The starting design is an antibody Fv that sits mainly on the loops of its target, a plasmid stabilization system protein from Conexibacter.

Target: MPEIRVAAAAAEDLRELILTHELPPDTPQRVAGRLSPLRRFPKLGPALDGRWAGTRYVLGPWSWLVIVYEYDASADVVTVLTMRDARRVDAPTSS

Starting design: VH: EVQLVESGGGLVQPGRSLTLSCGASGFTFSDYVMHWVRQAPGKGLEWVSGISGDGSKTGYADSVKGRFIISRDNAKNSLYLHMRSLTAEDTALYYCAKTLFSDGKSDYDFDYWGQGTLVTVSS VL: QSVLTQPPSVSAAPGQKVAISCSGSTSNGPLVAVSWYQQFPGTAPKLLLYDDDERPSGIPDRFSGSKSGTSATLGITGLQTGDEAVYFCSTPVPLKSQLLFGGGTKLTVL

Folding the sequences together gives this model.
């Protein structure tokens, strides 16, 4: 069964989302519940392309919360890379 | 009362450029993400582009990337779409649309739309 | 690229109910934060639902939404002749700062 790791950046993303969206205090536990199927089905989430090639996503406890992860089949490790609000225009205007 | 008034449409030849404008009133313009959505005659809706309230973040449909530039002037309550290298596939009624929420929690739900400005790209 | 598929048309009698589907294409996985719009001929679209099933102020509860995996559904009960319109779904494209619309479904009330 794959190990699930959460990158520091993803943990910080979740803290920011809890603050900005006033999410319940048990949000980390709800997110963990949404990740648990990846222990049996690490390729469950659809693959992303472009600059996100090599990653996959699943939805969090709310349909707008996107949890981006990668699966390293040789190490049998799932790493959660970031969490994003899919409802946001979030690409920087060029600078 | 929220109002969105598009202008700048017209007949243009393929390969030319055109700038659309949208004048906004009845709300704090700089607090809202703004969008362009187009509809070809007798066809469905196609999202074109969006821009954050402060203009720092943008999005574009793949069909217009590299050709169209969205911008805003918050001092003038105005949204713009700068269109270059126009083709017949760009022929459409272009709507200006305002998002439902001002706080940026949901940037893609459009509660007020203008009446549109028609762009026709034809030789 | 991602495509949202809707049936081109549906019909039902006044007082009946109807369901309009919206499906993501291909390997793209679940839809996120689906919205629905109503458009009458010659007018701008009107927002009916956002975040899958939330109604903005002024939308009656006979309009409802649901989502399951790669598919979303707009439900309309107690059909009225004034509901005859084209209905569009939309979804953000995760991580691309883009929005997709479905092709639209023409509802005929007979």
């Amino acid at each position: 069964m794959p190990e699930i790791r959460v990158a520091a950046a993803a943990a910080e993303d979740l803290r920011e989302l809890i603050l900005t969206h006033e999410l319940p205090p048990d949000t980390p536990q709800r997110v963990a519940g949404r990740l648990s199927p990846l222990r049996r089905f690490p390729k469950l989430g659809p693959a992303l392309d472009g600059r996100w090639a090599g990653t996959r996503y699943v939805l969090g406890p709310w349909s707008w919360l996107v949890i981006v992860y990668e699966y390293d089949a040789s190490a049998d490790v799932v790493t959660v890379l970031t969490m994003r609000d899919a409802r946001r225009v979030d690409a920087p205007t060029s600078s | 009362e929220v109002q969105l008034v598009e202008s700048g449409g017209g007949l243009v030849q393929p390969g030319r450029s055109l700038t659309l404008s949208c004048g906004a009133s009845g709300f704090t313009f700089s607090d809202y993400v703004m969008h362009w959505v187009r509809q070809a005659p007798g066809k469905g809706l196609e999202w074109v582009s969006g821009i954050s309230g402060d203009g720092s973040k943008t999005g574009y449909a793949d069909s217009v990337k590299g050709r169209f530039i969205i911008s805003r002037d918050n001092a003038k309550n105005s949204l713009y779409l700068h269109m270059r290298s126009l083709t017949a596939e760009d022929t459409a009624l272009y709507y200006c649309a305002k998002t439902l929420f001002s706080d940026g929690k949901s940037d893609y739900d459009f509660d007020y739309w203008g009446q549109g400005t028609l762009v026709t790209v034809s030789s | 690229q991602s495509v949202l598929t809707q049936p081109p048309s549906v019909s039902a009698a006044p007082g009946q109910k109807v369901a309009i589907s919206c499906s993501g294409s291909t390997s793209n996985g679940p839809l996120v934060a689906v919205s629905w719009y109503q458009q009458f001929p010659g007018t701008a679209p009107k927002l009916l639902l956002y975040d899958d099933d939330e109604r903005p102020s002024g939308i009656p509860d006979r309009f409802s939404g649901s989502k399951s995996g790669t598919s979303a559904t707009l439900g309309i009960t107690g059909l009225q002749t004034g509901d005859e319109a084209v209905y569009f779904c939309s979804t953000p494209v995760p991580l691309k700062s883009q929005l997709l619309f479905g092709g639209g479904t023409k509802l005929t009330v007979l």

H: and L: mark the binder's heavy and light chains, each numbered sequentially; unprefixed residues are the target's. CDR-H3 lies along Arg87, Arg88 and Val89, with H:Asp107 forming a salt bridge to Arg88. L:Asp51 pairs with Arg87, CDR-L1 covers Tyr57 and Leu59, and L:Leu95 nestles against Leu48, Trp52, Val68 and Arg84. All structures and outcomes here are computed, not measured.

## Variant 1

In CDR-L1, L:Pro30 rests against Pro46, Tyr57 and Leu59, and L:Leu31 grazes Leu59. H:His35 in CDR-H1 brushes Val89. How do H:H35F, L:P30F and L:L31V affect this binder?

It probably underperforms the parent sequence, which is kept. The new residues reach the same partners, while L:Ser97 shifts a hydrogen bond from the Asp90 backbone to Val89. These contacts reveal no clear culprit.

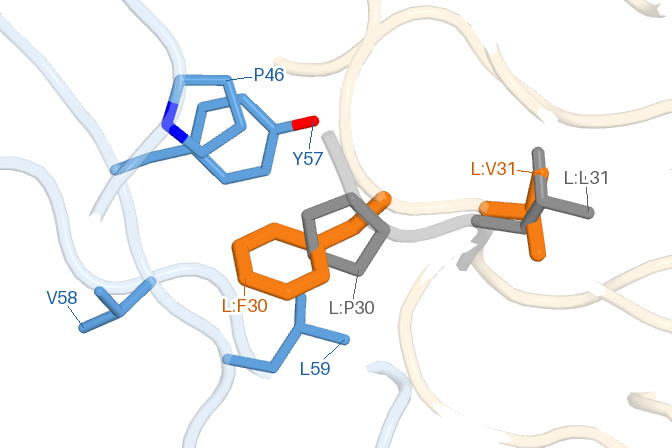
L:P30F and L:L31V near Pro46, Tyr57 and Leu59, with old side chains gray, new ones orange and target residues blue. Only one of the repeated predictions is pictured each time, with dashes for its possible hydrogen bonds; only those that persist from model to model count as bonds in the text.

## Variant 2

H:Lys57 in CDR-H2 contacts Asp90 and Ala91. In CDR-H3, H:Lys105 skims Arg87 and Arg88, while H:Tyr108 lies against both and Val89. Which way do H:K57N, H:K105R and H:Y108F shift affinity?

Neither way; predicted affinity is about unchanged, and the parent sequence stays. H:Asn57 contacts Val89 and Asp90, H:Arg105 remains peripheral, and H:Phe108 keeps Arg87 and Val89. Similar coverage of this loop may explain the tie.

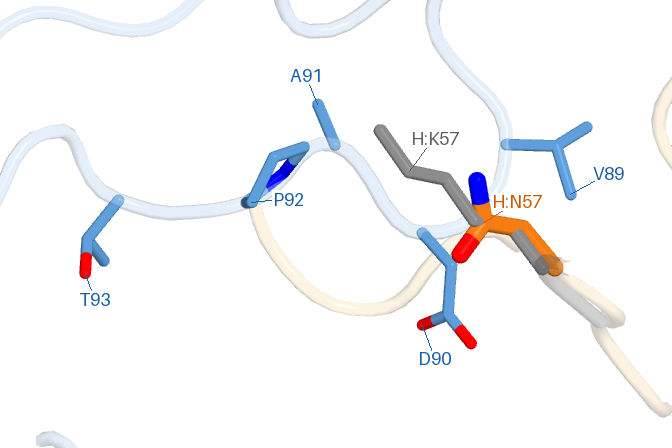
H:K57N beside Val89, Asp90 and Ala91.

## Variant 3

In CDR-H3, H:Gly104 grazes Arg88 and H:Ser106 contacts Arg87. L:Ser97 in CDR-L3 touches Val89 and hydrogen-bonds to Asp90. Is the H:G104A, H:S106T, L:S97A variant worse at binding than the parent sequence?

Yes, it is predicted to be worse and is dropped. The H:Ala104 backbone bonds to Arg88 and H:Thr106 keeps Arg87, but L:Ala97 lacks the hydroxyl that held Asp90. That loss may contribute, though no edit is isolated here.

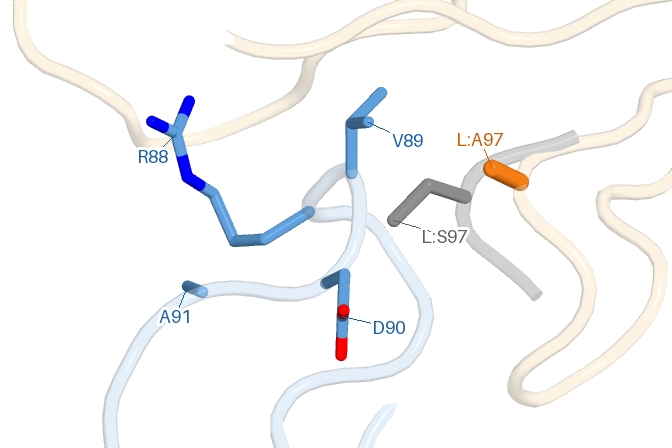
L:S97A beside Val89 and Asp90.

## Variant 4

H:Lys57 lies against Asp90 and Ala91. How does H:K57R alone affect this binder?

It probably outperforms the parent sequence, and the edit is carried forward. H:Arg57 extends along Val89 through Pro92, and its backbone hydrogen-bonds to Thr93. Arginine's broad guanidinium group likely covers more of the loop while keeping positive charge near Asp90.

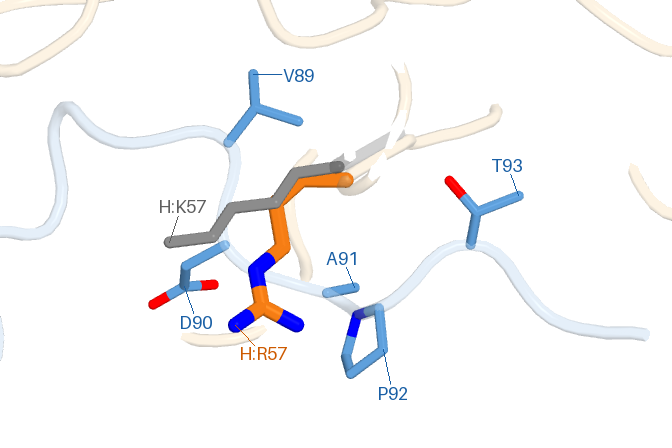
H:K57R along Val89 through Thr93.

## Variant 5

H:Ser106 leans on Arg87. In which direction does H:S106T alone move affinity?

Downward; predicted affinity drops, so serine stays. H:Thr106 still meets Arg87, but H:Thr58 loses contact with Thr93. The branched side chain may nudge the binding pose, and could also account for variant 3's decline.

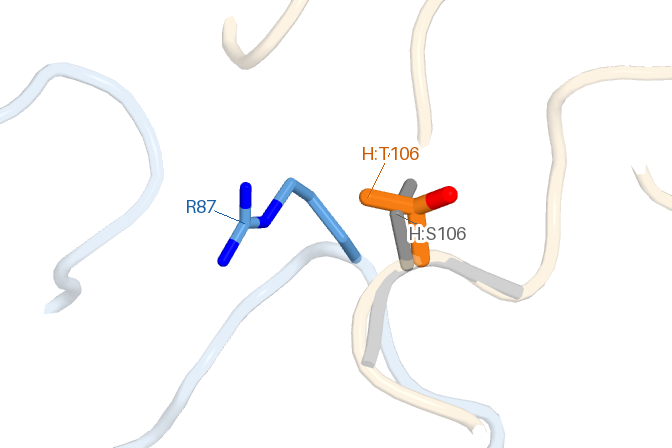
H:S106T next to Arg87.

## Variant 6

H:Asp103 in CDR-H3 forms a salt bridge with Arg88, and H:Tyr108 spans Arg87 through Val89. L:Ser97 hydrogen-bonds to Asp90 and Ala91. Does the H:D103N, H:Y108F, L:S97E variant bind worse than the parent sequence?

Yes, its modelled binding is far worse, and it is discarded. H:Asn103 and H:Phe108 let go of Arg88, while L:Glu97 trades serine's hydrogen bonds for a salt bridge with Arg51. A larger, negative side chain plausibly fits poorly beside Asp90, although the other edits may contribute.

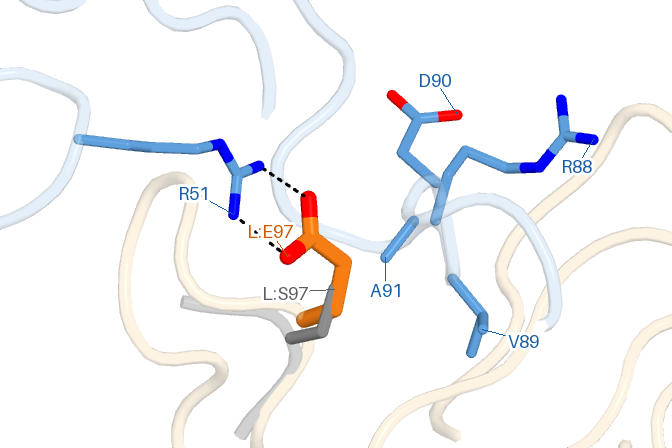
L:S97E with Arg51, Val89 and Asp90.

## Variant 7

L:Asn28 in CDR-L1 hydrogen-bonds through its backbone to Tyr57, while H:Asp103 and H:Tyr108 both engage Arg88. What effect do H:D103G, H:Y108F and L:N28K have?

The variant probably matches the parent sequence, which is retained. The Arg88 contacts at both heavy-chain positions disappear, L:Lys28 only brushes Pro46, and L:Ser97 loses its bond to the Asp90 side chain. These interactions seem dispensable here, unless something offsets their loss.

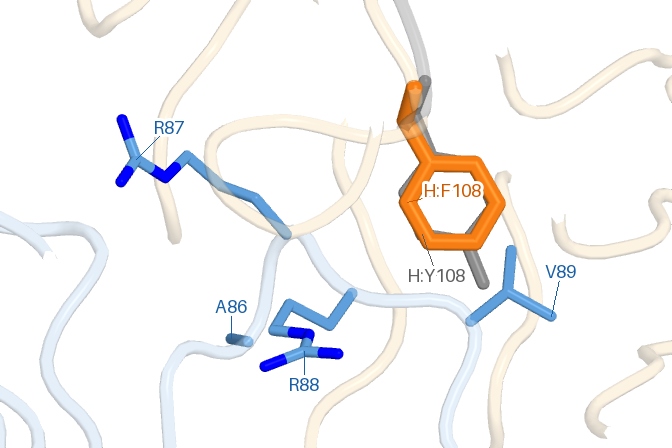
H:Y108F near Arg87, Arg88 and Val89.

## Variant 8

In CDR-L1, L:Asn28 bonds to Tyr57, L:Pro30 touches Leu59, and L:Val32 contacts Leu59 and Ala86. Which way do L:N28I, L:P30E and L:V32A shift affinity?

Upward; affinity is expected to rise, and all three edits are kept. L:Glu30 forms a salt bridge with Arg34 while retaining Leu59, L:Ile28 preserves the backbone bond, and L:Ala32 touches only lightly. Elsewhere, framework residue L:Lys67 bonds to Ser63 and L:Pro94 reaches Val66. The new charge pair is a plausible reason, but the gain belongs to the combination.

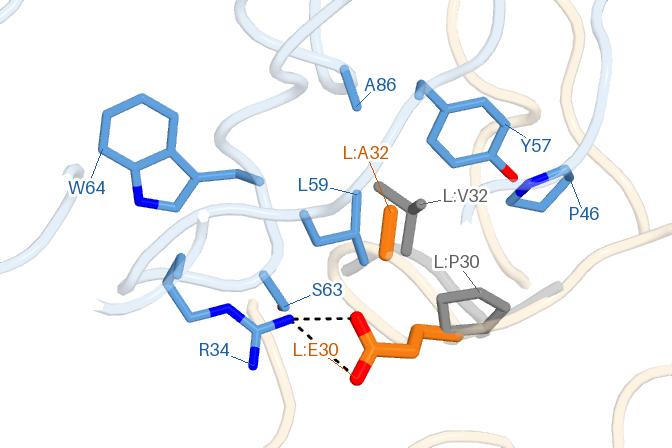
L:P30E and L:V32A among Arg34, Leu59, Ser63 and Ala86.

## Variant 9

L:Lys96 in CDR-L3 forms a salt bridge with Asp49. Is the L:K96F variant a poorer binder than the parent sequence?

Yes, it is predicted to be much poorer, so lysine stays. L:Phe96 settles against Trp52, but the salt bridge is gone, as are CDR-H2's backbone bonds to Thr93. Aromatic contact apparently cannot replace these polar interactions.

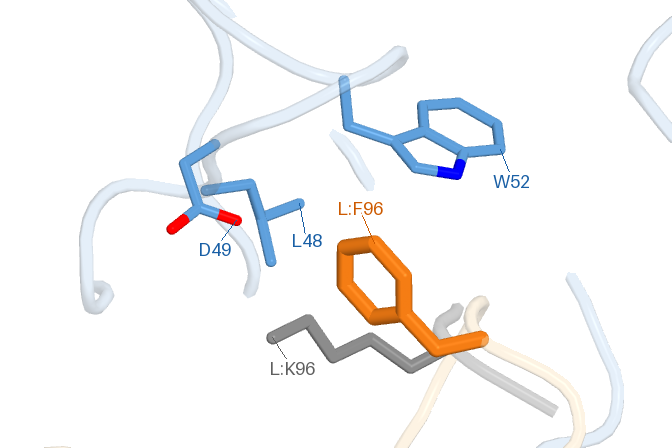
L:K96F near Leu48, Asp49 and Trp52.

## Variant 10

H:Arg57 and L:Ser97 hold the stretch from Val89 to Ala91, and L:Pro94 in CDR-L3 rests on Tyr57 and Val66. How does the binder fare with H:R57M, L:P94N and L:S97Y?

It probably falls far below the parent sequence and is set aside. Its position on the target cannot be reliably predicted, so new contacts are unknown. Replacing both side chains that hydrogen-bond to this stretch may remove an anchor.

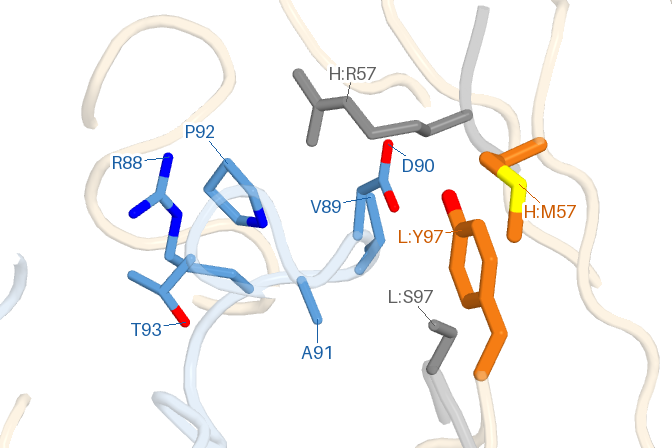
H:R57M and L:S97Y with Arg88 through Thr93.

## Variant 11

H:Asp103 pairs with Arg88. In which direction does H:D103Y move affinity?

Downward; computed affinity falls, and aspartate stays. H:Tyr103 merely grazes Arg88, and L:Ser97 loses its bond to the Asp90 side chain. Variant 7 tolerates the same losses with glycine, so tyrosine's bulk may matter more than the missing charge.

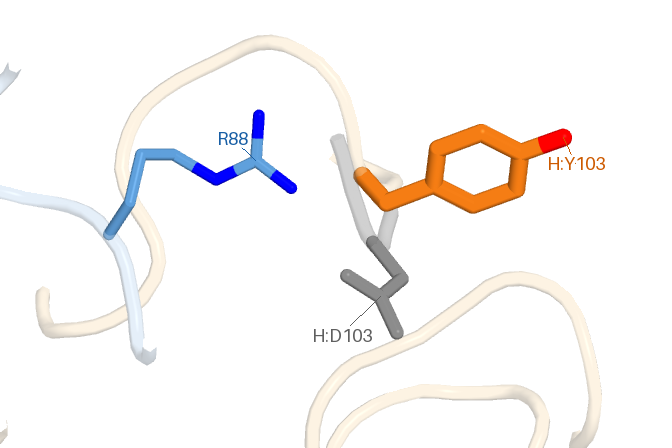
H:D103Y beside Arg88.

## Variant 12

L:Leu31 skims Leu59 and Ser63, while H:Arg57 hydrogen-bonds to Val89 and L:Ser97 to Asp90 and Ala91. Is the H:R57F, L:L31W, L:S97Y variant worse at binding than the parent sequence?

Yes, it is predicted to be far worse, and no edit is kept. No dependable binding arrangement emerges. As in variant 10, H:Arg57 and L:Ser97 are both replaced, suggesting that bulky substitutes suit their loop poorly, though L:Trp31 may also interfere.

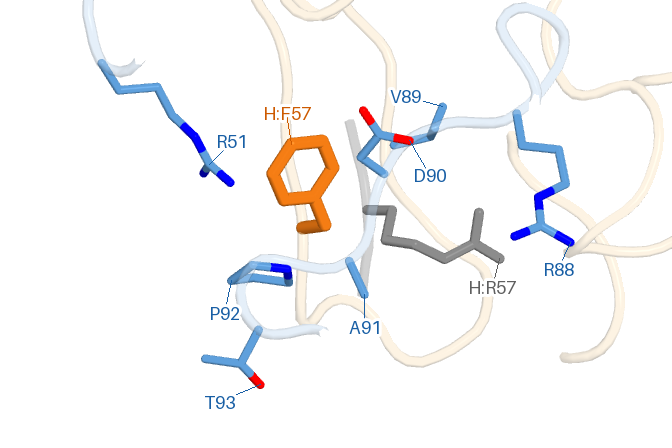
H:R57F with Arg51 and Arg88 through Thr93.

## Variant 13

L:Ser27 in CDR-L1 just reaches Pro46. How does L:S27G affect this binder?

It probably performs like the parent sequence, which stays. L:Gly27 makes the same faint contact, so the serine side chain likely contributes little.

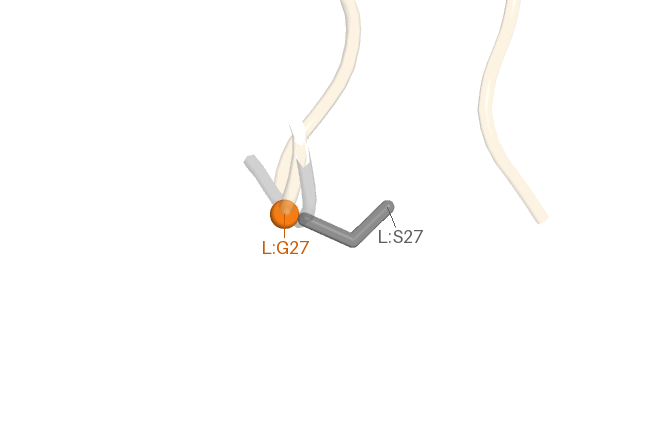
L:S27G, with no target residue close enough to draw.

## Variant 14

H:Val33 in CDR-H1 brushes Val89, H:Thr99 in CDR-H3 has no lasting target contact, and the L:Ile28 backbone bonds to Tyr57. Which way do H:V33F, H:T99V and L:I28F shift affinity?

Upward; predicted affinity rises, and all three edits are carried forward. H:Phe33 presses against Val89, H:Val99 still has no stable partner, and L:Phe28 keeps the backbone bond. H:Gly104 gains a backbone bond to Arg88, while H:Gly55 and H:Ser56 lose theirs to Thr93. Fuller hydrophobic contact with Val89 may help, though no edit is tested alone.

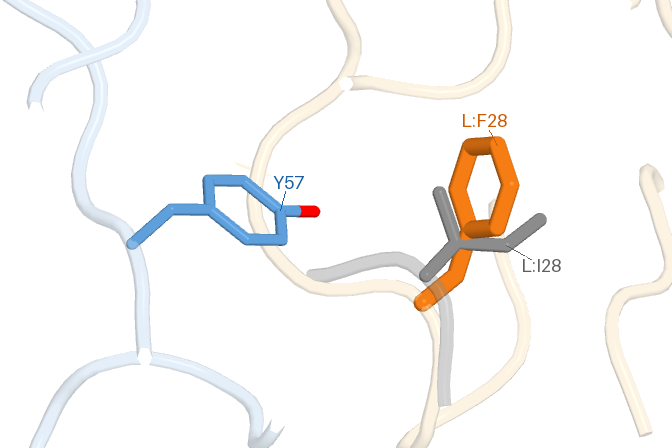
L:I28F next to Tyr57.

## Variant 15

H:Ser56 in CDR-H2 grazes the target's Pro92. In CDR-L3, L:Pro92 contacts Ala86, and L:Pro94 contacts Tyr57 and Val66. Does the H:S56V, L:P92V, L:P94M variant bind worse than the parent sequence?

Yes, its modelled binding is far worse, and it is dropped. H:Val56 sits against the target's Pro92, L:Val92 keeps Ala86, and L:Met94 adds Leu48, but L:Leu95 loses Val68. The contacts hardly explain so large a decline; the prolines may hold CDR-L3 in shape.

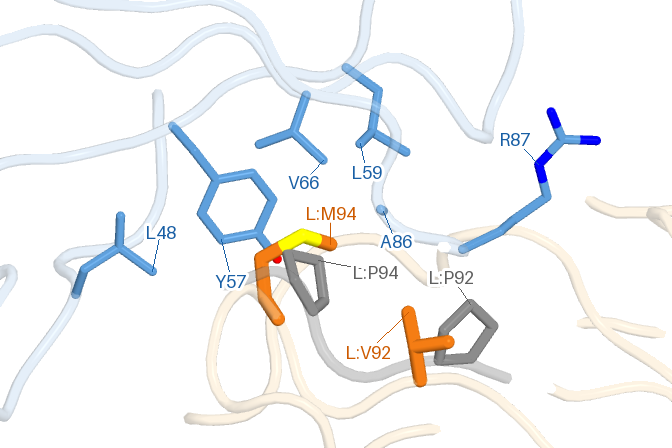
L:P94M and L:P92V among Leu48, Tyr57, Val66 and Ala86.

## What the target wants

Variant 14 is the best design overall, predicted to bind far better than the start. It carries H:V33F, H:K57R, H:T99V, L:N28F, L:P30E and L:V32A.

Final design: VH: EVQLVESGGGLVQPGRSLTLSCGASGFTFSDYFMHWVRQAPGKGLEWVSGISGDGSRTGYADSVKGRFIISRDNAKNSLYLHMRSLTAEDTALYYCAKVLFSDGKSDYDFDYWGQGTLVTVSS VL: QSVLTQPPSVSAAPGQKVAISCSGSTSFGELAAVSWYQQFPGTAPKLLLYDDDERPSGIPDRFSGSKSGTSATLGITGLQTGDEAVYFCSTPVPLKSQLLFGGGTKLTVL

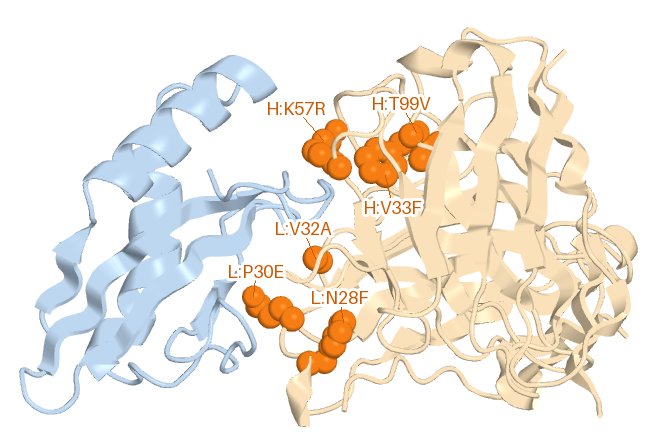
The final complex, with the target pale blue, the binder pale orange and side chains that differ from the start as orange spheres.

The predictions favor a close hold on the loop from Arg87 to Ala91. Acidic H:Asp107 and L:Asp51 meet its arginines, aromatic H:Phe33 and H:Tyr108 cover Val89, and long H:Arg57 and small, polar L:Ser97 hydrogen-bond to its backbone. Only H:K57R shows a predicted gain in isolation.

Elsewhere, the favored design places hydrophobic L:Leu95 against the Leu48 and Trp52 patch, and acidic L:Glu30 opposite Arg34. L:Lys96 is strongly preferred to phenylalanine, although its Asp49 salt bridge is not evident in the final model. Position L:28 binds through its backbone and accepts varied side chains.

The predictions disfavor threonine at H:106 and tyrosine at H:103. On the less direct evidence of combined edits, they also argue against replacing L:Ser97, putting hydrophobic residues at H:57, or removing the CDR-L3 prolines.